Side-chain replacements in a nanobody designed against VapC1

The target was ribonuclease VapC1 from Aquifex aeolicus: MNSEKVFVDGNVIVDIFDERRVNHKYSVQAIRILLANKFDLLTSSDLITTVYYVLSKIDKKKALSDIKEVVNILEIIPFGKAEVEKAIELMEGDKNFKDLEDTLQYVLAKKEGCKLILSNDKSFYSPDIEVLTTEEFCERWNTL

The starting nanobody, numbered sequentially along its chain like the target, was: QVQLQESGGGLVQPGSSLRLSCAASGFIYTLIDEHWVRQAPGKGPEWVSSIGYDDDTTNYATSVKGRFSISRDNPSKTLYLQMNSLRPEDSAVYYCARTYGETEPIDDDDADYRGQGTQVTVSS

Backbone model:
């Protein structure tokens, strides 16, 4: 079954579990829309540990349960040396790639054929895969 | 894997109360809308009630309104149906079901998941 793939950045995942965050409602709405329409949602294995760290500062007992829910719904992209080497190459060859973590996320999204990167980090750079905030995604979906 | 398991059914007399539970695992619980659906022998599924992902939107079928109450507990990931003033026509297998973006009545094609159900029998 071929379905559209969407890469979900860690800040969107944290948004879902923290009602105090400014983008909480848009991130909940965006993910609900994607799931209702049968999109494949992906994230990276290193973002999982970052999300856990952030959530554990709010409620350590709940944070692991939240991660368990995330991995049941999102596919986790593994990576190794080849992906790290590609990320380094991109940063050396294109000054717009300024952050190794973001560049690695882009490499993984591209390898998996993701059509969209969903991120509330306005500095997330992608030369070809479209990047939308959760608010931008919801607004575009409403005009379709 | 997403799992839904209903419990709390039984054989009771008309006018009795029962409380059904549905334990859920394998999803982000605060993102789903949940439903109760029932099916009597030889009949198609009948939607009974729903509760929205934010716990504020509840809906009921006309046949159960005022007698049944839907609720859920997000920490325990458990959906409930309090059934009061039970009637023989309430006899059915009761299922919980999950959807995204829908709190209005659903049919048997709309639910992503259902459990095995719990039998409710109202008989003298």
């Amino acid at each position: 079954m071929n379905s559209e793939k969407v890469f979900v950045d860690g800040n969107v995942i944290v948004d879902i579990f923290d009602e105090r965050r400014v983008n909480h409602k848009y991130s909940v709405q965006a993910i609900r829309i994607l799931l209702a329409n049968k999109f494949d949602l992906l994230t990276s294995s290193d973002l999982i540990t970052t999300v856990y760290y952030v959530l554990s500062k709010i409620d350590k007992k709940k944070a692991l349960s939240d991660i368990k829910e995330v991995v049941n719904i999102l596919e986790i992209i593994p990576f190794g040396k080849a992906e790290v080497e590609k990320a380094i190459e991109l940063m050396e060859g294109d000054k717009n790639f300024k952050d190794l973590e973001d560049t690695l996320q882009y490499v993984l999204a591209k390898k998996e054929g993701c059509k969209l990167i969903l991120s509330n980090d306005k500095s997330f750079y992608s030369p070809d895969i479209e990047v939308l905030t959760t608010e931008e995604f919801c607004e575009r979906w409403n005009t379709l | 894997q997403v799992q839904l398991q209903e419990s709390g059914g039984g054989l009771v007399q008309p006018g009795s109360s029962l409380r059904l539970s549905c334990a859920a695992s394998g999803f982000i619980y605060t993102l789903i809308d949940e439903h109760w659906v029932r099916q009597a022998p030889g009949k198609g599924p009948e939607w009974v009630s729903s509760i929205g992902y934010d716990d504020d939107t509840t809906n009921y079928a006309t046949s159960v309104k005022g007698r049944f109450s839907i609720s859920r507990d997000n920490p325990s990931k458990t959906l409930y149906l309090q059934m009061n003033s039970l009637r023989p026509e309430d006899s059915a297998v009761y299922y919980c079901a999950r959807t995204y973006g829908e709190t209005e009545p659903i049919d048997d094609d709309d639910a992503d998941y259902r459990g095995q159900g719990t039998q409710v029998t109202v008989s003298s």

All structures and outcomes described here were computed, not measured.

The first candidate, Tyr53Gly/Asp56Gly, was predicted to bind worse than the starting nanobody, which remained the parent sequence. In the binder's CDR2, Tyr53 had rested against target Val28 and Arg32, whereas glycine only grazed the arginine. Binder position 56 had no lasting contact in either form. Nearby, binder Asp54 gained contact with target Arg32, while binder Leu31 lost target Ile16. Removing the aromatic ring was the likeliest cost, although the added glycines could also have loosened the loop.

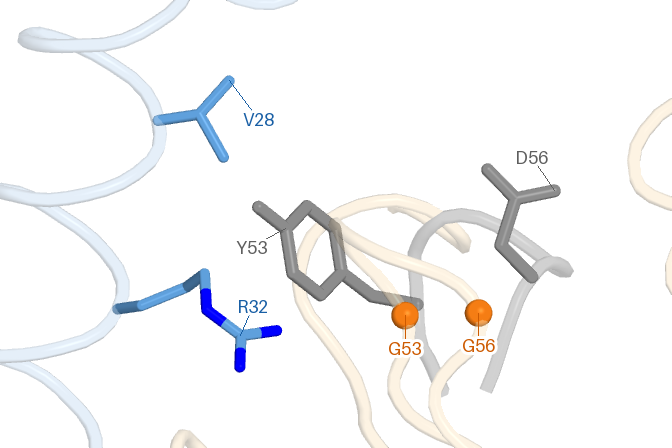
Tyr53Gly/Asp56Gly beside target Val28 and Arg32, with old side chains in gray, new ones in orange and target residues in blue. These views use one predicted model apiece and draw its polar contacts as dashes; the text counts only contacts that most of the models share.

With Gly26Asn/Ile28His/Leu31Tyr/Gly101Glu, the modelled interaction became far weaker. In the parent's CDR1, Ile28 lay against target Phe17, Glu69 and Ile73. Binder Leu31 fitted among target Ile16, Val28, Ile31 and Arg32, with a backbone hydrogen bond to that arginine. Both binder glycines had been marginal to the interface. The candidate could not be placed reliably, so its contacts were unknown, but a polar histidine and a bulky tyrosine may have suited these largely hydrophobic helical surfaces poorly.

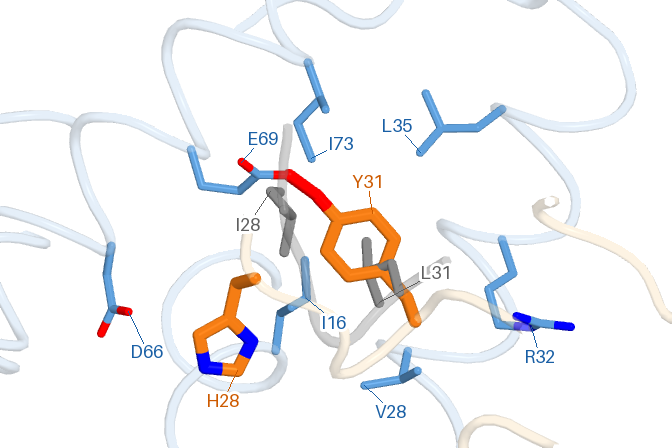
Leu31Tyr and Ile28His with target Ile16, Val28, Arg32, Leu35, Asp66, Glu69 and Ile73.

Ile28Met/Tyr29Asn/Tyr53Trp/Gly101Tyr was predicted to bind much worse, and no dependable binding orientation emerged. Binder Tyr29 and Gly101 had only brushed the target, so the substantial contacts at stake belonged to Ile28 and Tyr53. Methionine and tryptophan preserve hydrophobic character but alter shape, which suggested that hydrophobicity alone was insufficient. No single replacement could be blamed.

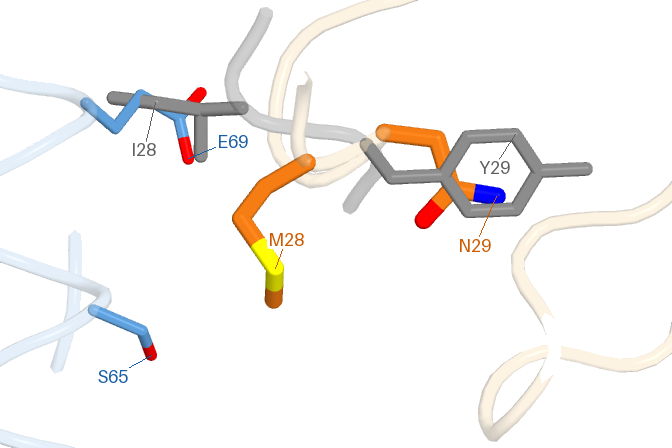
Ile28Met and Tyr29Asn near target Ser65 and Glu69, with the old binder superimposed on the new pose.

Tyr29Lys/Asp112Gln left predicted binding about the same and was not retained. Binder Asp112, in CDR3, had formed a salt bridge with target Lys38, and neither new side chain found a steady partner. Some CDR1 packing and the salt bridge from framework Lys77 to target Glu69 also disappeared. New backbone hydrogen bonds from binder Gly26 and Phe27 to that glutamate may have compensated.

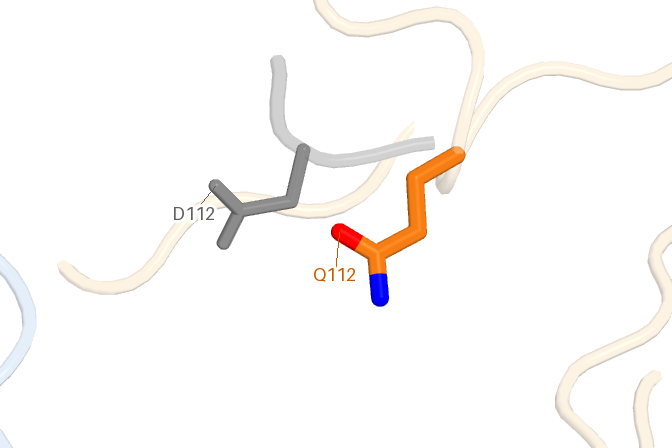
Asp112Gln with the old binder superimposed on the new pose and no target residue close enough to draw.

Phe27His/Ile28His greatly weakened the modelled interaction and left the binder's placement uncertain. Binder Phe27 had made only glancing contact with target Glu69 and Asn72, whereas Ile28 had occupied the patch around target Phe17. Losing that aliphatic side chain was a plausible cause, although Phe27 might have mattered by supporting the shape of CDR1.

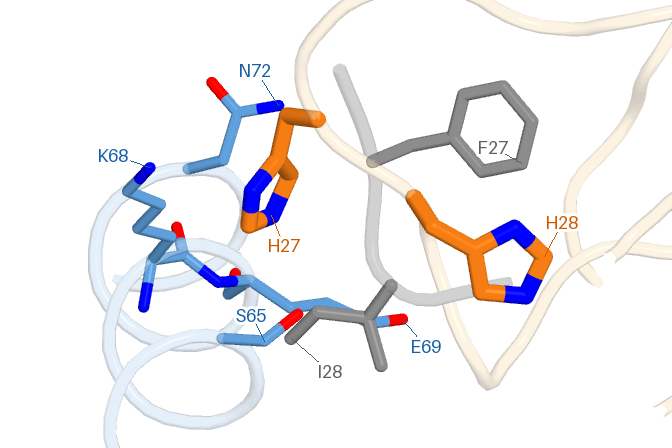
Phe27His/Ile28His near target Ser65, Lys68, Glu69 and Asn72, with the old binder overlaid on the new pose.

The candidate Ile28Asp/Tyr29Lys/Tyr53Ala was predicted to bind far worse and gave no trustworthy complex. Tyr29Lys had been tolerated in an earlier combination, which cast suspicion on the other replacements. In the parent's arrangement, aspartate would have brought a negative charge beside target Phe17 and the like-charged Glu69, while alanine would have uncovered much of target Val28 and Arg32.

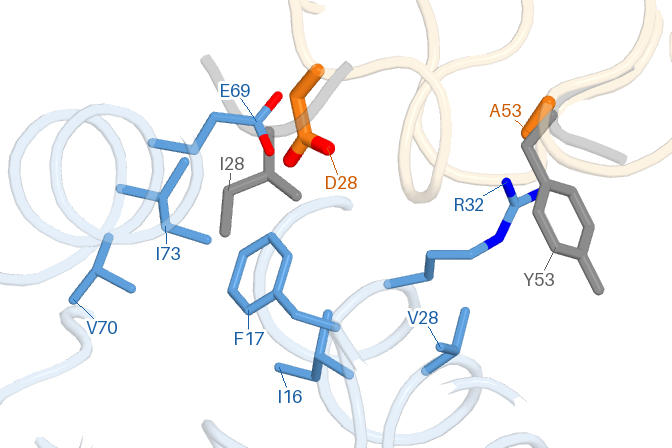
Ile28Asp and Tyr53Ala with target Ile16, Phe17, Val28, Arg32, Glu69, Val70 and Ile73.

For Leu31Ser/Ile32Glu/Tyr53Gln, predicted binding fell sharply, and the docking was again unresolved. Binder Leu31 and Tyr53 had both covered target Val28 and Arg32, while binder Ile32 scarcely reached the arginine. Making all three polar presumably removed much of the hydrophobic surface facing this helix. The starting nanobody was still the parent sequence.

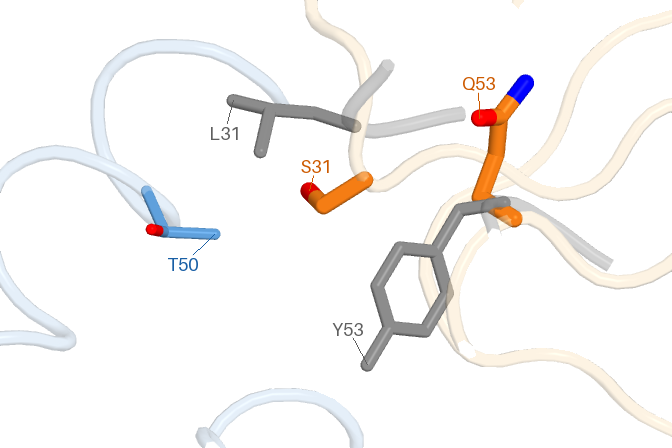
Leu31Ser and Tyr53Gln with target Thr50, the old binder being overlaid on the new pose.

Ile28Val/Thr30Ile/Tyr53Asn was predicted to bind better and became the parent sequence. Valine, branched like isoleucine, kept contact with target Phe17 and Glu69 and met Val70 in place of Ile73. Binder Thr30 had lacked a steady partner, but Ile30 reached target Val28, the residue given up when binder Tyr53 became asparagine. Asn53 still lay against target Arg32. Binder Val2 and the Gly26 backbone also engaged target Asn72, although binder Leu31 lost target Ile16. CDR1 appeared to have taken over some packing from CDR2, but the gain belonged to the combination.

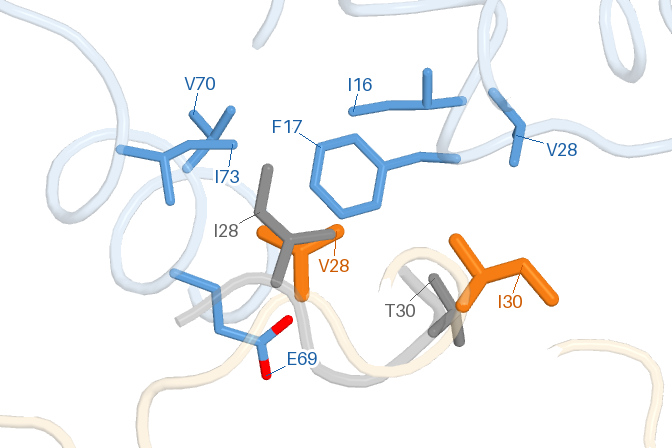
Ile28Val and Thr30Ile with target Ile16, Phe17, Val28, Glu69, Val70 and Ile73.

Asp33Ser/Gly101Asp/Glu104Ile/Ala111Leu probably weakened the modelled interaction and was set aside. Binder Asp33 had formed a salt bridge with target Arg32, which serine did not replace, and the bridge from binder Asp112 to target Lys38 also vanished. The new Asp101 settled against target Ala36, while binder positions 104 and 111 stayed out of steady contact. The lost charge pairs may have outweighed the added packing.

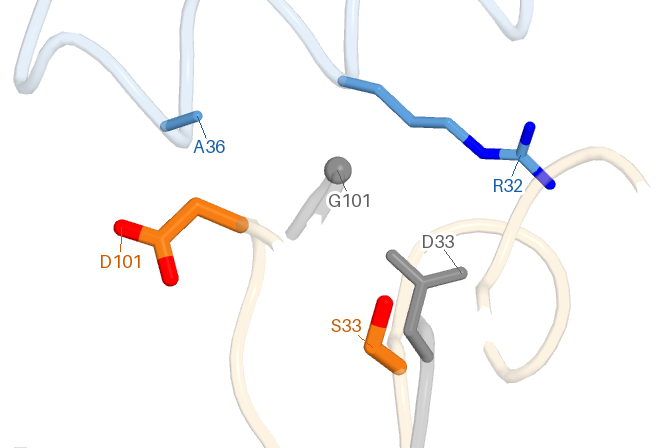
Gly101Asp and Asp33Ser beside target Arg32 and Ala36.

Ile32Ala/Glu102Asp made no appreciable difference to predicted binding, so the parent sequence stood. Alanine skimmed target Arg32 much as isoleucine had, and Asp102 came just within reach of it. Other contacts shifted in what looked like an even trade: binder Ile30 gained target Ile16 and Phe17, binder Leu31 exchanged target Ile31 for Ile16, and binder Val2 and Gly26 released target Asn72.

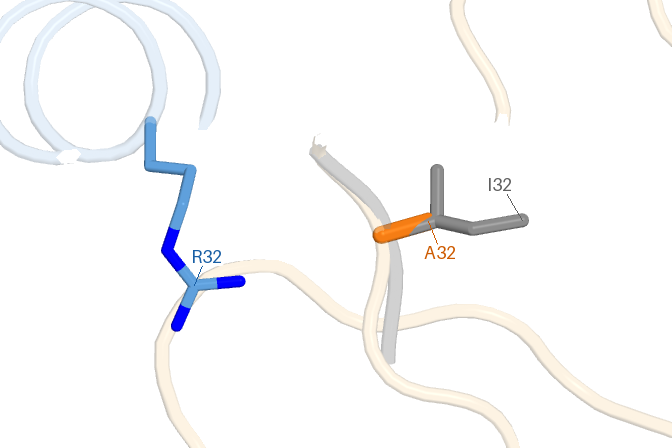
Ile32Ala beside target Arg32.

With Asp33Ser/Gly101Asp/Glu102Asp, predicted binding was probably worse, and the candidate was not kept. Target Arg32 formed hydrogen bonds with binder Ser33 and the backbones of Tyr100 and Asp101, but it lost its salt bridge to Asp33 and was only lightly touched by Asp102. Neutral hydrogen bonds seemed an incomplete substitute for a charged partner.

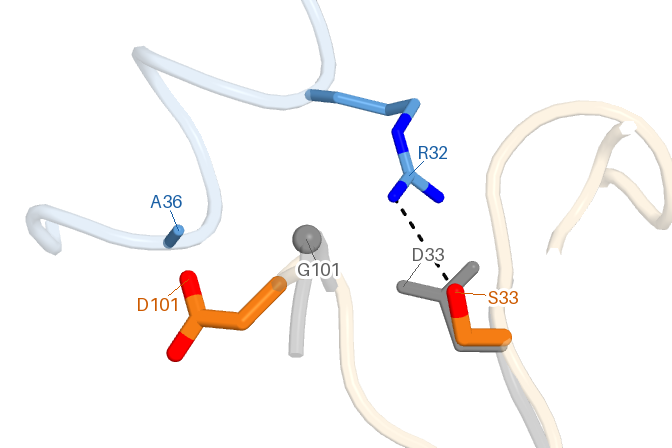
Asp33Ser and Gly101Asp with target Arg32 and Ala36.

Gly101Asp/Glu102Asp made the modelled interaction slightly stronger and was carried forward. Where binder Gly101 had grazed target Arg32, Asp101 rested on target Ala36, a possible source of the small gain. Binder position 102 had no stable contact before or after, and binder Val2 slipped from target Asn72. This candidate differed from the preceding one only in keeping Asp33, which supported the value of its salt bridge in this setting.

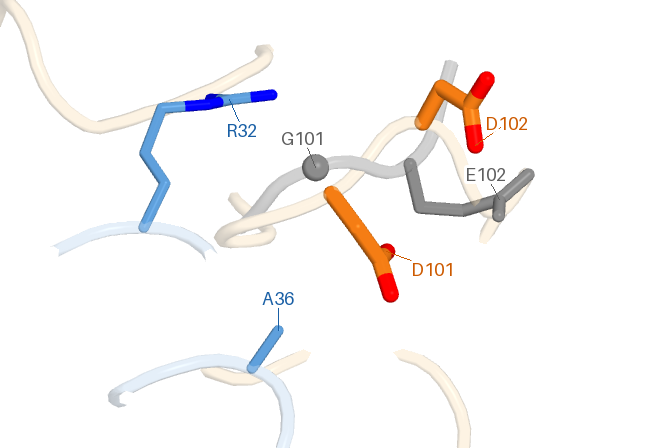
Gly101Asp/Glu102Asp with target Arg32 and Ala36.

Tyr29Phe/Asp33Ser/Glu104Ile was predicted to bind worse than the new parent sequence. Binder Phe29 made only faint contact with target Glu69, Ile104 found no partner, and Ser33 reduced the salt bridge with target Arg32 to a passing touch. Binder Tyr100 gained packing and a backbone hydrogen bond with the arginine, but binder Ile30 and Asp101 lost target Val28 and Ala36, respectively. The loss of both charge pairing and packing offered a reasonable explanation.

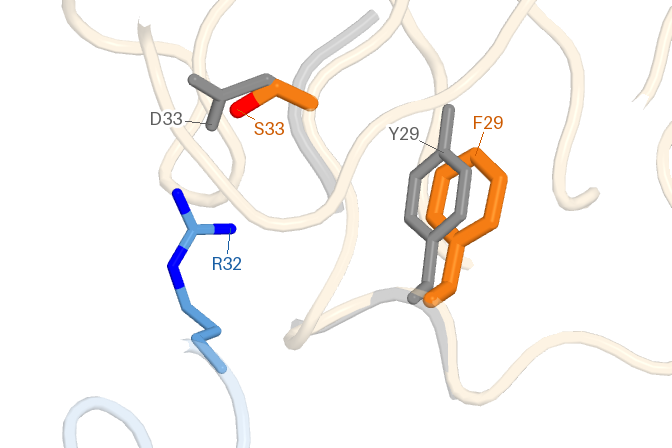
Asp33Ser and Tyr29Phe with target Arg32.

Val28Ile/Ile30Thr/Gly52Asn left the modelled interaction essentially unchanged and was not adopted. The restored binder Ile28 added target Val70 to the Phe17, Glu69 and Ile73 contacted by valine in this parent. Binder Thr30 traded packing against target Val28 for a hydrogen bond to the backbone of target Ile16. Binder Asn52 made no steady contact, although neighboring Asp54 gained a salt bridge with target Lys25. Either pair of CDR1 residues therefore seemed acceptable.

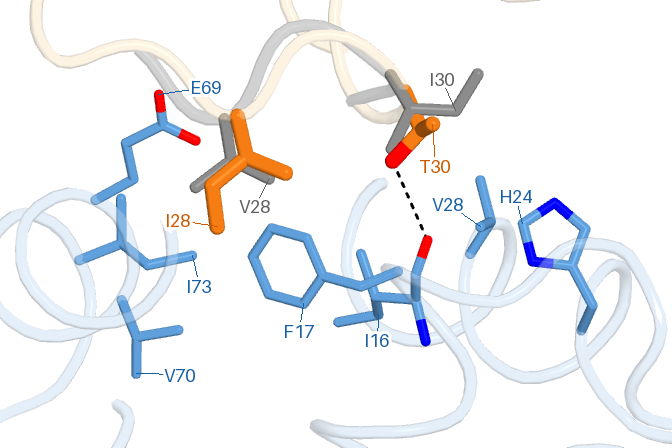
Val28Ile and Ile30Thr with target Ile16, Phe17, His24, Val28, Glu69, Val70 and Ile73.

The candidate Asp33Ser/Thr103Arg/Glu104Ile/Ala111Leu was predicted to bind about as well as the parent sequence, which stayed in place. Binder positions 103, 104 and 111 had no persistent contacts before or after, and binder Ile30 lost target Val28. Binder Ser33 hydrogen-bonded to target Arg32, while binder Asp102 now supplied the salt bridge. This transfer of the charged partner to CDR3 may explain why removing Asp33 carried no net penalty here.

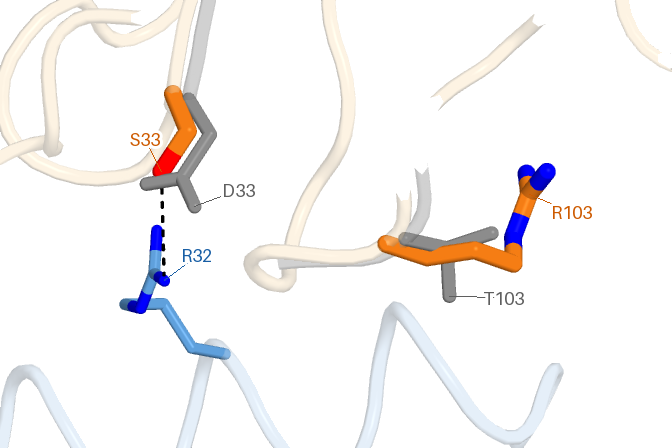
Asp33Ser and Thr103Arg with target Arg32.

Asp33Ser/Gly52Asn/Asp55Gly/Thr103Arg strengthened the modelled interaction and was retained. Binder positions 52, 55 and 103 remained without steady target contacts, so any contribution from them was presumably indirect. In place of its bridge to binder Asp33, target Arg32 formed a salt bridge with Asp102 and hydrogen bonds with Ser33, Asn53 and the Tyr100 backbone, engaging all three binder loops. The Asp102 bridge appeared in both candidates containing Arg103, hinting that this replacement helped position CDR3, although it was never tested alone.

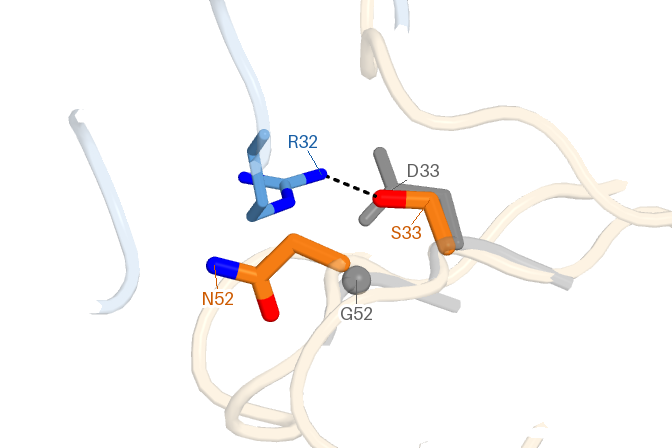
Asp33Ser and Gly52Asn with target Arg32.

This candidate was the best overall. It carried Ile28Val/Thr30Ile/Asp33Ser/Gly52Asn/Tyr53Asn/Asp55Gly/Gly101Asp/Glu102Asp/Thr103Arg and was predicted to bind far better than the starting nanobody, with moderate confidence in the modelled interface. Its sequence was: QVQLQESGGGLVQPGSSLRLSCAASGFVYILISEHWVRQAPGKGPEWVSSINNDGDTTNYATSVKGRFSISRDNPSKTLYLQMNSLRPEDSAVYYCARTYDDREPIDDDDADYRGQGTQVTVSS

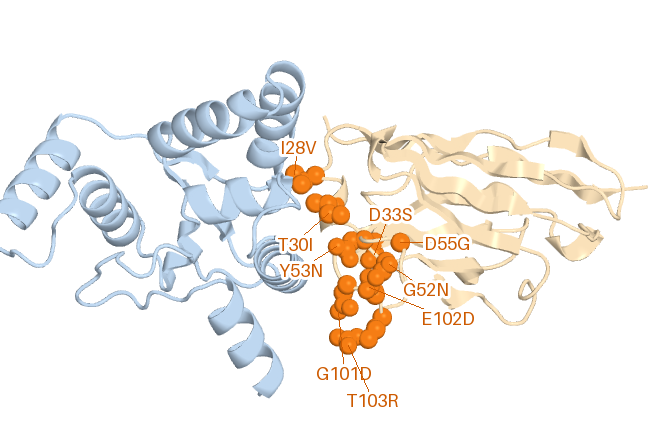
The whole final complex, with the target in pale blue, the binder in pale orange and side chains that differ from the start as orange spheres.

On this helical face of VapC1, the predictions favored aliphatic side chains in CDR1. Binder position 28 suited valine or isoleucine against target Phe17, Glu69 and Val70 or Ile73, and position 31 suited leucine against target Val28, Ile31 and Arg32. Isoleucine at binder position 30 extended this packing, though threonine was tolerated. Around that center, the best design placed Tyr100 against target Leu35 and Ala36, Asp101 against target Ala36, Lys77 in a salt bridge with target Glu69, and the Gly26 backbone in a hydrogen bond with target Asn72.

The predictions also favored an acidic partner for target Arg32, either binder Asp33 or binder Asp102, the latter faring best alongside hydrogen bonds from Ser33 and Asn53. They argued against leaving that arginine without a salt bridge, reducing binder position 53 to glycine, or placing polar, charged or differently shaped side chains at binder positions 28 and 31, although these warnings came from candidates carrying several replacements at once.